# Sequence edits in a minibinder against a gamma-glutamylcyclotransferase family protein

The target is a gamma-glutamylcyclotransferase family protein from Verrucomicrobiales.

Target sequence: MSDERSGLVFVYGTLRKGASNHWRMEAAARRGPARVRGWLYTIDWYPGLVLDPRGDEVVGEVYEVPSKTLAALDEFEGAEFERVRAVVQPEDGKPVEAWVYAFRGGVEGRAPRRPADWLLAEE

Starting binder sequence: NEEEEEEREEREAEEEADRMEAEYDEIVEAEGLSADEADDLFWAILEKYSDSPGFWYFGHIMIERRDQ

Structure prediction before any mutation:
Amino acid sequence: MSDERSGLVFVYGTLRKGASNHWRMEAAARRGPARVRGWLYTIDWYPGLVLDPRGDEVVGEVYEVPSKTLAALDEFEGAEFERVRAVVQPEDGKPVEAWVYAFRGGVEGRAPRRPADWLLAEE
Amino acid sequence: NEEEEEEREEREAEEEADRMEAEYDEIVEAEGLSADEADDLFWAILEKYSDSPGFWYFGHIMIERRDQ
């Protein structure tokens, strides 16, 4: 029967279509582009998101992710990220609840990255 | 100025979210909604106000309340 443990995940960085780790999403079904509110930072060669309703509209994508893939993503994201629930607004559709890998590290003294879209050139 | 405008916009969004939360709480109490019905109401309110800046505050607050 269907895998009821699959879930929606919003990705905003290297897992996105066209990005270096997108291959990790090969078993997931892409729902499409979406936005979440928060602050996007450049951590190293990868971004980190701090969720905050006061933040920018951070550009990303929603995927339906099977439980095996979700477990692999948890391991890949590691201790620097926490998988949390958030309201996400698809470009075409009703708001949905999705998992987001939120950055747990400190961002003291850093300005948010602009534009809040990892695949666009930094301004 | 820019700082004053940002503060006003934040305050307005928070006040709007407070009204959405009040709407949710009033309906839950008045109709004696079950947990499943209250969850449906949450998403209905969220959808109703999806074009409003209070939307993000309301969504954030209510998910935290549910996940406590």

All structures and binding effects here are computed, not measured, and experiments might show otherwise.

## 1. Binder positions 57, 63 and 67

Changing tyrosine 57 to valine, isoleucine 63 to tyrosine and aspartate 67 to tyrosine greatly reduces predicted binding. In the parent sequence, these helix 3 residues meet different target patches: Tyr57 lies against Pro53 and Arg54, Ile63 covers Arg85 through Val87, and Asp67 grazes Arg85. The variant cannot be placed reliably, so the cause is unresolved.

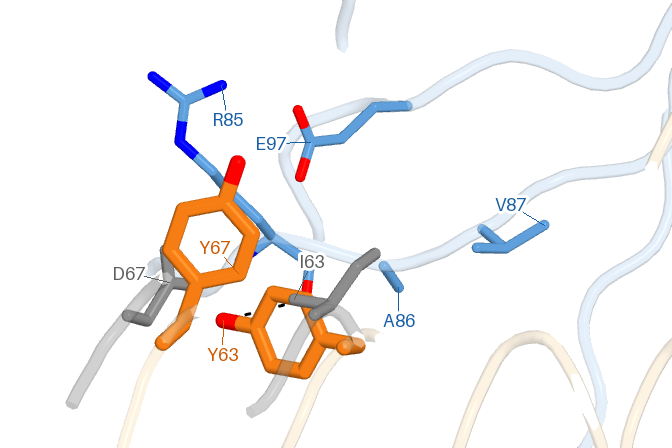
Isoleucine 63 and aspartate 67 to tyrosine near target Arg85, Val87 and Glu97, with old side chains gray, new ones orange and target residues blue. These views use one predicted model apiece and draw its polar contacts as dashes; some don't hold up in repeat predictions, and the text doesn't count them.

## 2. Binder position 67

Aspartate 67 to phenylalanine is predicted to be damaging. The ring rests on target Arg85, which the aspartate only brushed, but binder Ile63 loses target Ala86. Removing a negative charge near the arginine may cost more than the added packing returns.

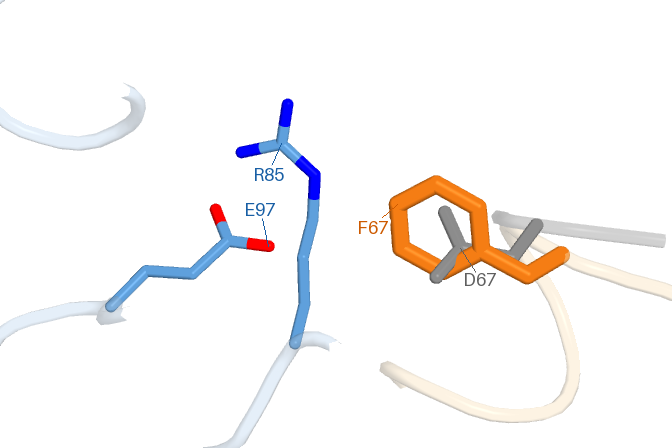
Aspartate 67 to phenylalanine, with target Arg85 and Glu97.

## 3. Binder positions 47, 63 and 67

Predicted binding is sharply reduced by glutamate 47 to glycine, isoleucine 63 to valine and aspartate 67 to threonine. No dependable complex emerges. Glycine forfeits the salt bridge to target Lys94 and may loosen helix 2, while valine offers less surface to the target's Arg85–Val87 strand, but neither effect is isolated.

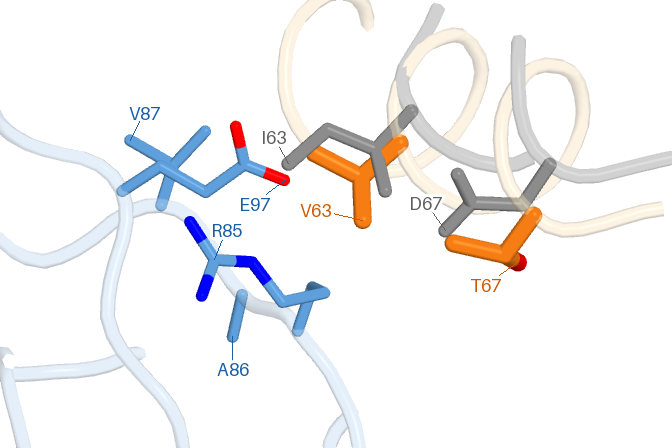
Isoleucine 63 to valine and aspartate 67 to threonine, with target Arg85, Ala86, Val87 and Glu97.

## 4. Binder positions 46 and 56

Together, leucine 46 to alanine and tryptophan 56 to phenylalanine are predicted to be highly damaging. Binder Leu46 ordinarily contacts target Val87 and Pro95, while Trp56 spans target Val36, Arg37, Pro53, Val87 and Gln89. Shrinking both plausibly hollows out the interface, although the variant's position is too uncertain to confirm this.

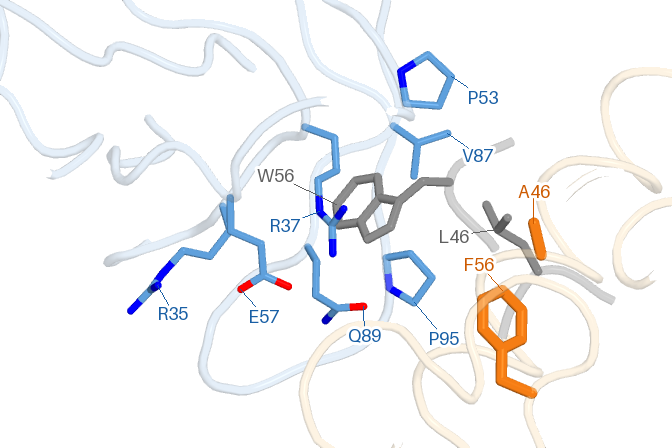
Tryptophan 56 to phenylalanine and leucine 46 to alanine, superimposed on the parent's pose, with target Arg37, Pro53, Val87 and Pro95.

## 5. Binder position 43

Tryptophan 43 to tyrosine leaves predicted binding essentially unchanged. This helix 2 residue gives up target Pro95 and Val96 but stays against Glu97, now with a hydrogen bond. Binder Ser50 and Trp56 pick up target Pro95 and Val88, respectively, perhaps balancing the loss. The edit is not retained.

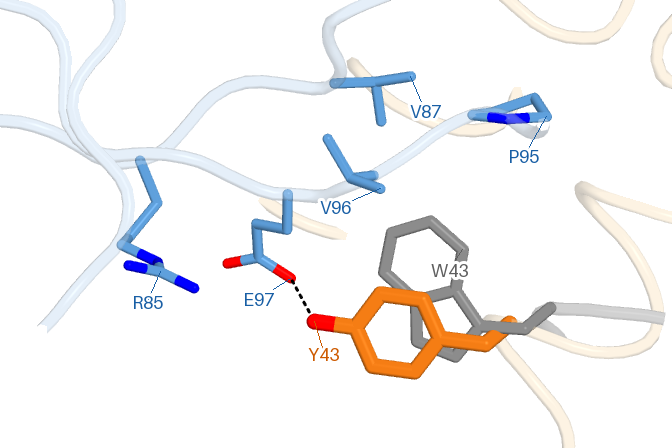
Tryptophan 43 to tyrosine, with target Pro95, Val96 and Glu97.

## 6. Binder positions 56 and 63

With tryptophan 56 to tyrosine and isoleucine 63 to glutamine, predicted binding is greatly reduced. Tyrosine is smaller than the broadly engaged tryptophan, and glutamine brings a polar amide to target Ala86 and Val87. Either could be responsible, and no trustworthy pose is available to distinguish them.

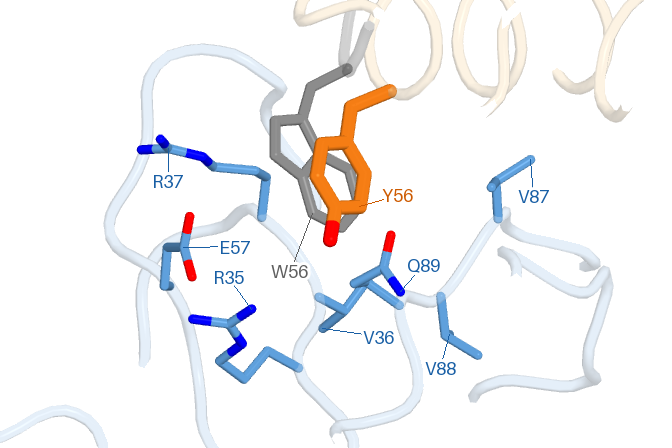
Tryptophan 56 to tyrosine, with target Val36, Arg37, Glu57, Val87 and Gln89.

## 7. Binder position 60

Histidine 60 to phenylalanine greatly improves predicted binding. From helix 3, histidine reaches only target Pro53, whereas phenylalanine extends across Leu51, Asp52 and Pro53. Binder Trp43 also gains target Val87. The larger, nonpolar ring probably fits the leucine and proline surface better and is easier to bury. This variant becomes the parent sequence.

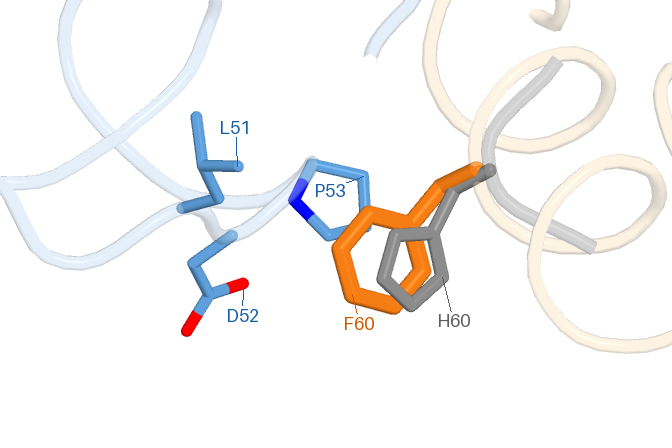
Histidine 60 to phenylalanine, with target Leu51, Asp52 and Pro53.

## 8. Binder positions 10 and 59

The pairing of glutamate 10 to isoleucine with glycine 59 to serine is predicted to be advantageous. On helix 1, Ile10 largely withdraws from target Arg54, which forms a salt bridge with binder Glu14. Ser59 settles against target Val87, which glycine scarcely reached, and may also steady helix 3.

Binder Phe42 joins it on that valine as Phe55 and Trp56 leave; Trp56 gains target Val88, and Ile63 loses target Arg85. Credit cannot be divided between the edits, and both are carried forward.

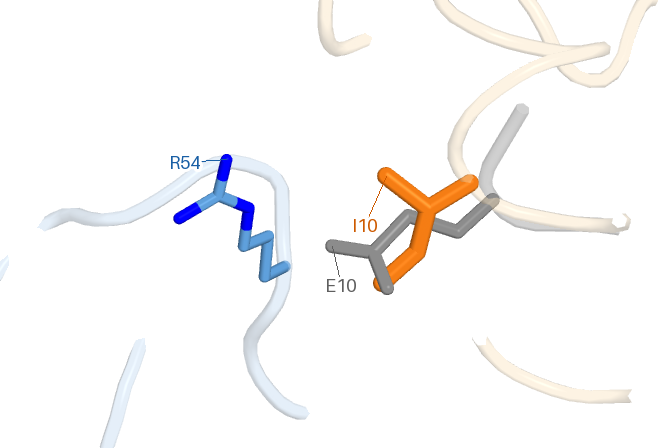
Glutamate 10 to isoleucine, with target Arg54.

## 9. Binder positions 56 and 67

Tryptophan 56 to threonine, combined with aspartate 67 to tyrosine, reduces predicted binding. Threonine touches only target Arg37 and Pro53, surrendering the tryptophan's hydrogen bond to Glu57 and its packing on Arg35, Val36, Val88 and Gln89. Binder Tyr67 and Ile63 gain target Arg85 and Glu97, with Tyr67 hydrogen-bonding to the latter. The missing indole is a likely cause, though an aromatic residue at position 67 was also unfavorable in variant 2.

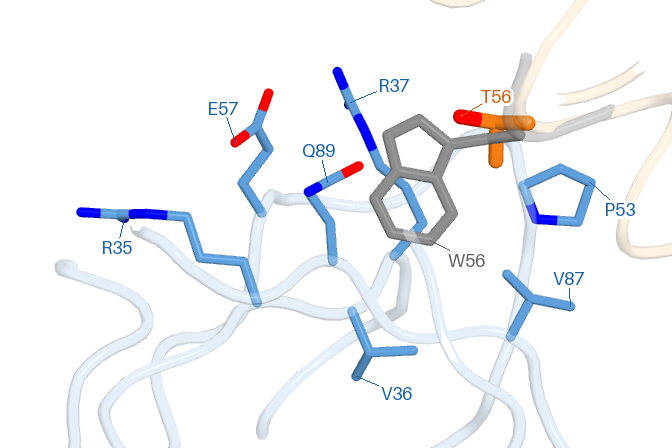
Tryptophan 56 to threonine, with target Arg35, Arg37, Pro53, Glu57 and Gln89.

## 10. Binder positions 57, 59 and 60

The edits tyrosine 57 to asparagine, serine 59 to glycine and phenylalanine 60 to histidine are predicted to be severely damaging. Asn57 loses target Arg54, Gly59 hardly reaches Val87, and His60 keeps Pro53 but releases Arg37, Leu51 and Asp52. Binder Trp56 also loses its hydrogen bond to target Glu57. The result agrees with variant 7's preference for phenylalanine, although the other edits may contribute.

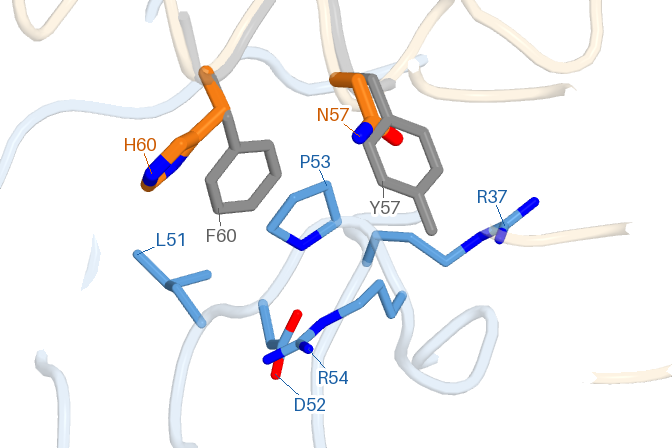
Phenylalanine 60 to histidine and tyrosine 57 to asparagine, with target Arg37, Leu51, Pro53 and Arg54.

## 11. Binder positions 43, 47 and 57

Predicted binding is improved by tryptophan 43 to leucine, glutamate 47 to aspartate and tyrosine 57 to phenylalanine. Leu43 leaves target Val87 and only skims Pro95 through Glu97. The shorter Asp47 lies against target Lys94 and Pro95 without the former salt bridge, and Phe57 preserves the packing on Pro53 and Arg54. Binder Ile63 trades target Val87 for Ala86. These contacts do not readily explain the gain. All three edits enter the parent sequence.

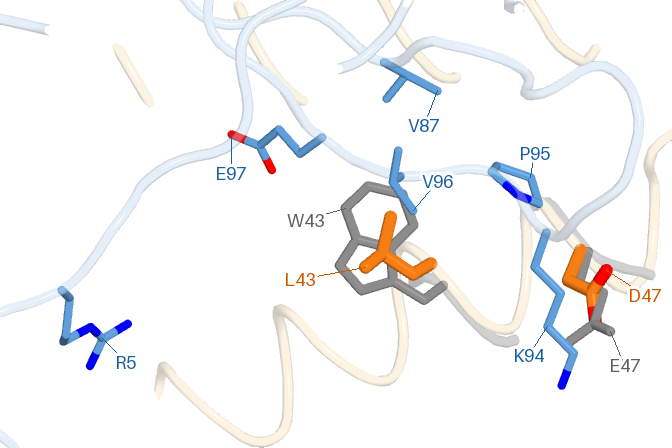
Tryptophan 43 to leucine and glutamate 47 to aspartate, with target Val87, Lys94, Pro95 and Glu97.

## 12. Binder position 60

For phenylalanine 60 to alanine, predicted binding is reduced. The methyl group retains target Pro53 but cannot reach Arg37, Leu51 or Asp52. As with the return to histidine, binder Trp56 loses its hydrogen bond to target Glu57, suggesting that Phe60 both covers the target loop and helps position the tryptophan.

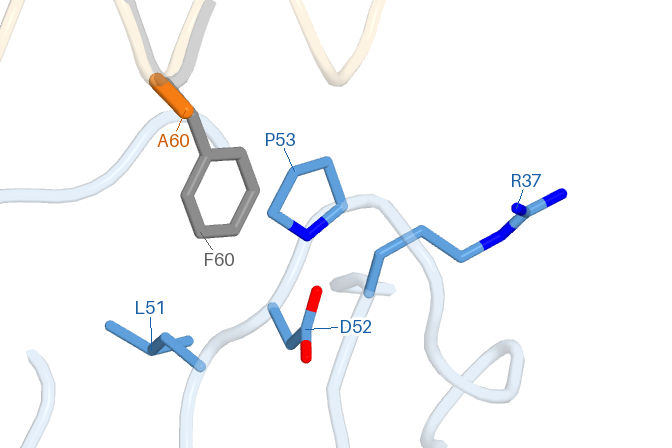
Phenylalanine 60 to alanine, with target Arg37, Leu51, Asp52 and Pro53.

## 13. Binder positions 34 and 39

Serine 34 to asparagine and aspartate 39 to threonine are predicted to be tolerated, with little net effect. Loop position 34 stays clear of the target, and Thr39 on helix 2 gains only a glancing contact with target Arg5. Both appear peripheral, and neither edit is kept.

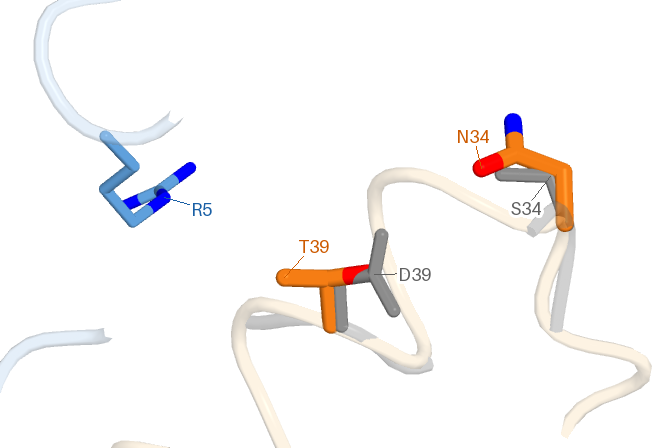
Aspartate 39 to threonine and serine 34 to asparagine, with target Arg5.

## 14. Binder positions 57, 59 and 66

A variant with phenylalanine 57 to alanine, serine 59 to leucine and arginine 66 to glutamine shows greatly reduced predicted binding. Its placement is unreliable, so explanations are tentative. Alanine removes the ring from target Pro53 and Arg54, and leucine may crowd Val87. Glutamine relieves a like-charge pairing with target Arg85 but sacrifices the salt bridge to Glu97.

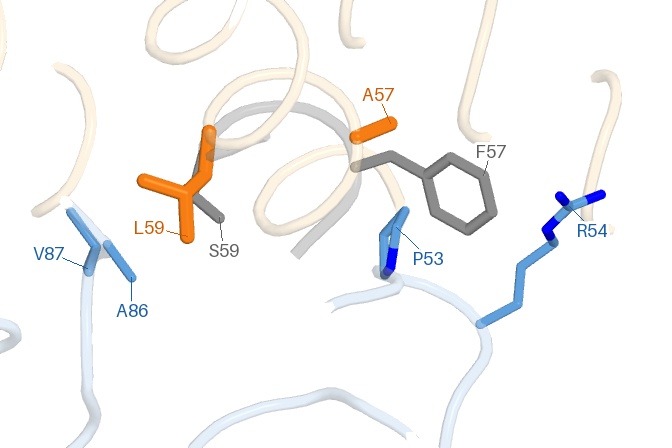
Phenylalanine 57 to alanine and serine 59 to leucine, with target Pro53, Arg54, Ala86 and Val87.

## 15. Binder positions 55 and 60

Combining phenylalanine 55 to alanine with phenylalanine 60 to proline is predicted to be very damaging. Ala55 no longer holds target Pro95, and Pro60 loses Arg37 and the Leu51–Pro53 stretch. The hydrogen bond from binder Trp56 to target Glu57 disappears again. Proline, lacking a backbone amide hydrogen, may additionally distort helix 3.

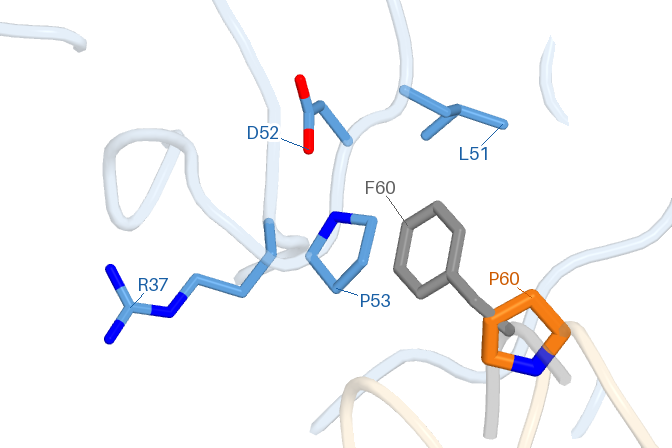
Phenylalanine 60 to proline, with target Arg37, Leu51, Asp52 and Pro53.

## 16. Binder position 35

After the edit alanine 35 to glutamate, predicted binding is effectively unchanged. Neither side chain makes lasting contact with the target from this helix 2 position, which probably explains the indifference to charge. The parent sequence stands.

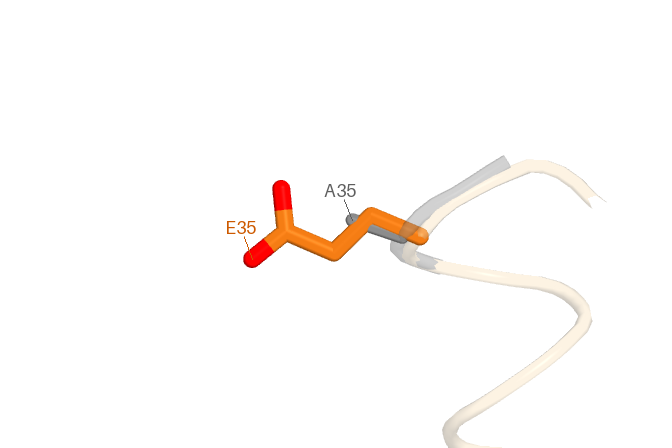
Alanine 35 to glutamate, with no target residue near enough to draw.

## The resulting design and the target's preferences

Variant 11 is the best overall, with a confidently modelled interface and predicted binding greatly improved over the start. It carries Ile10, Leu43, Asp47, Phe57, Ser59 and Phe60.

Final binder sequence: NEEEEEEREIREAEEEADRMEAEYDEIVEAEGLSADEADDLFLAILDKYSDSPGFWFFSFIMIERRDQ

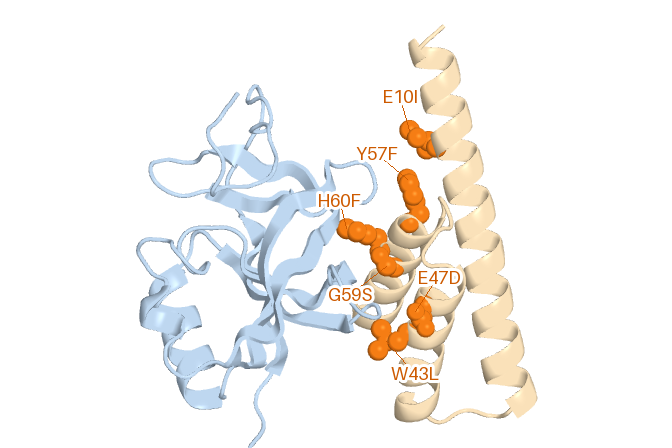
The final complex, with the target pale blue, the binder pale orange and side chains that differ from the start shown as orange spheres.

The predictions favor an aromatic face on binder helix 3. The clearest preference is for phenylalanine at position 60, over target Arg37 and Leu51–Pro53, where histidine and alanine both fare worse. Binder Trp56 packs broadly and hydrogen-bonds to target Glu57, while position 57 accepts phenylalanine or tyrosine against target Pro53 and Arg54. Every variant with a smaller residue at 56 or a nonaromatic one at 57 does worse, though always alongside other edits.

The favored design surrounds target Val87 and Pro95 with nonpolar binder Phe42, Leu46 and Phe55 and a small Ser59, and sets Ile63 against target Arg85 and Ala86. Binder Glu14 and Arg66 form salt bridges to target Arg54 and Glu97, although their individual value is untested. Tryptophan at binder position 43 and the salt bridge to target Lys94 appear dispensable, and binder positions 34, 35 and 39 accept the polar replacements tried.

The predictions argue against shrinking the central nonpolar side chains, placing proline within helix 3, or adding an aromatic residue at position 67 merely to gain contact.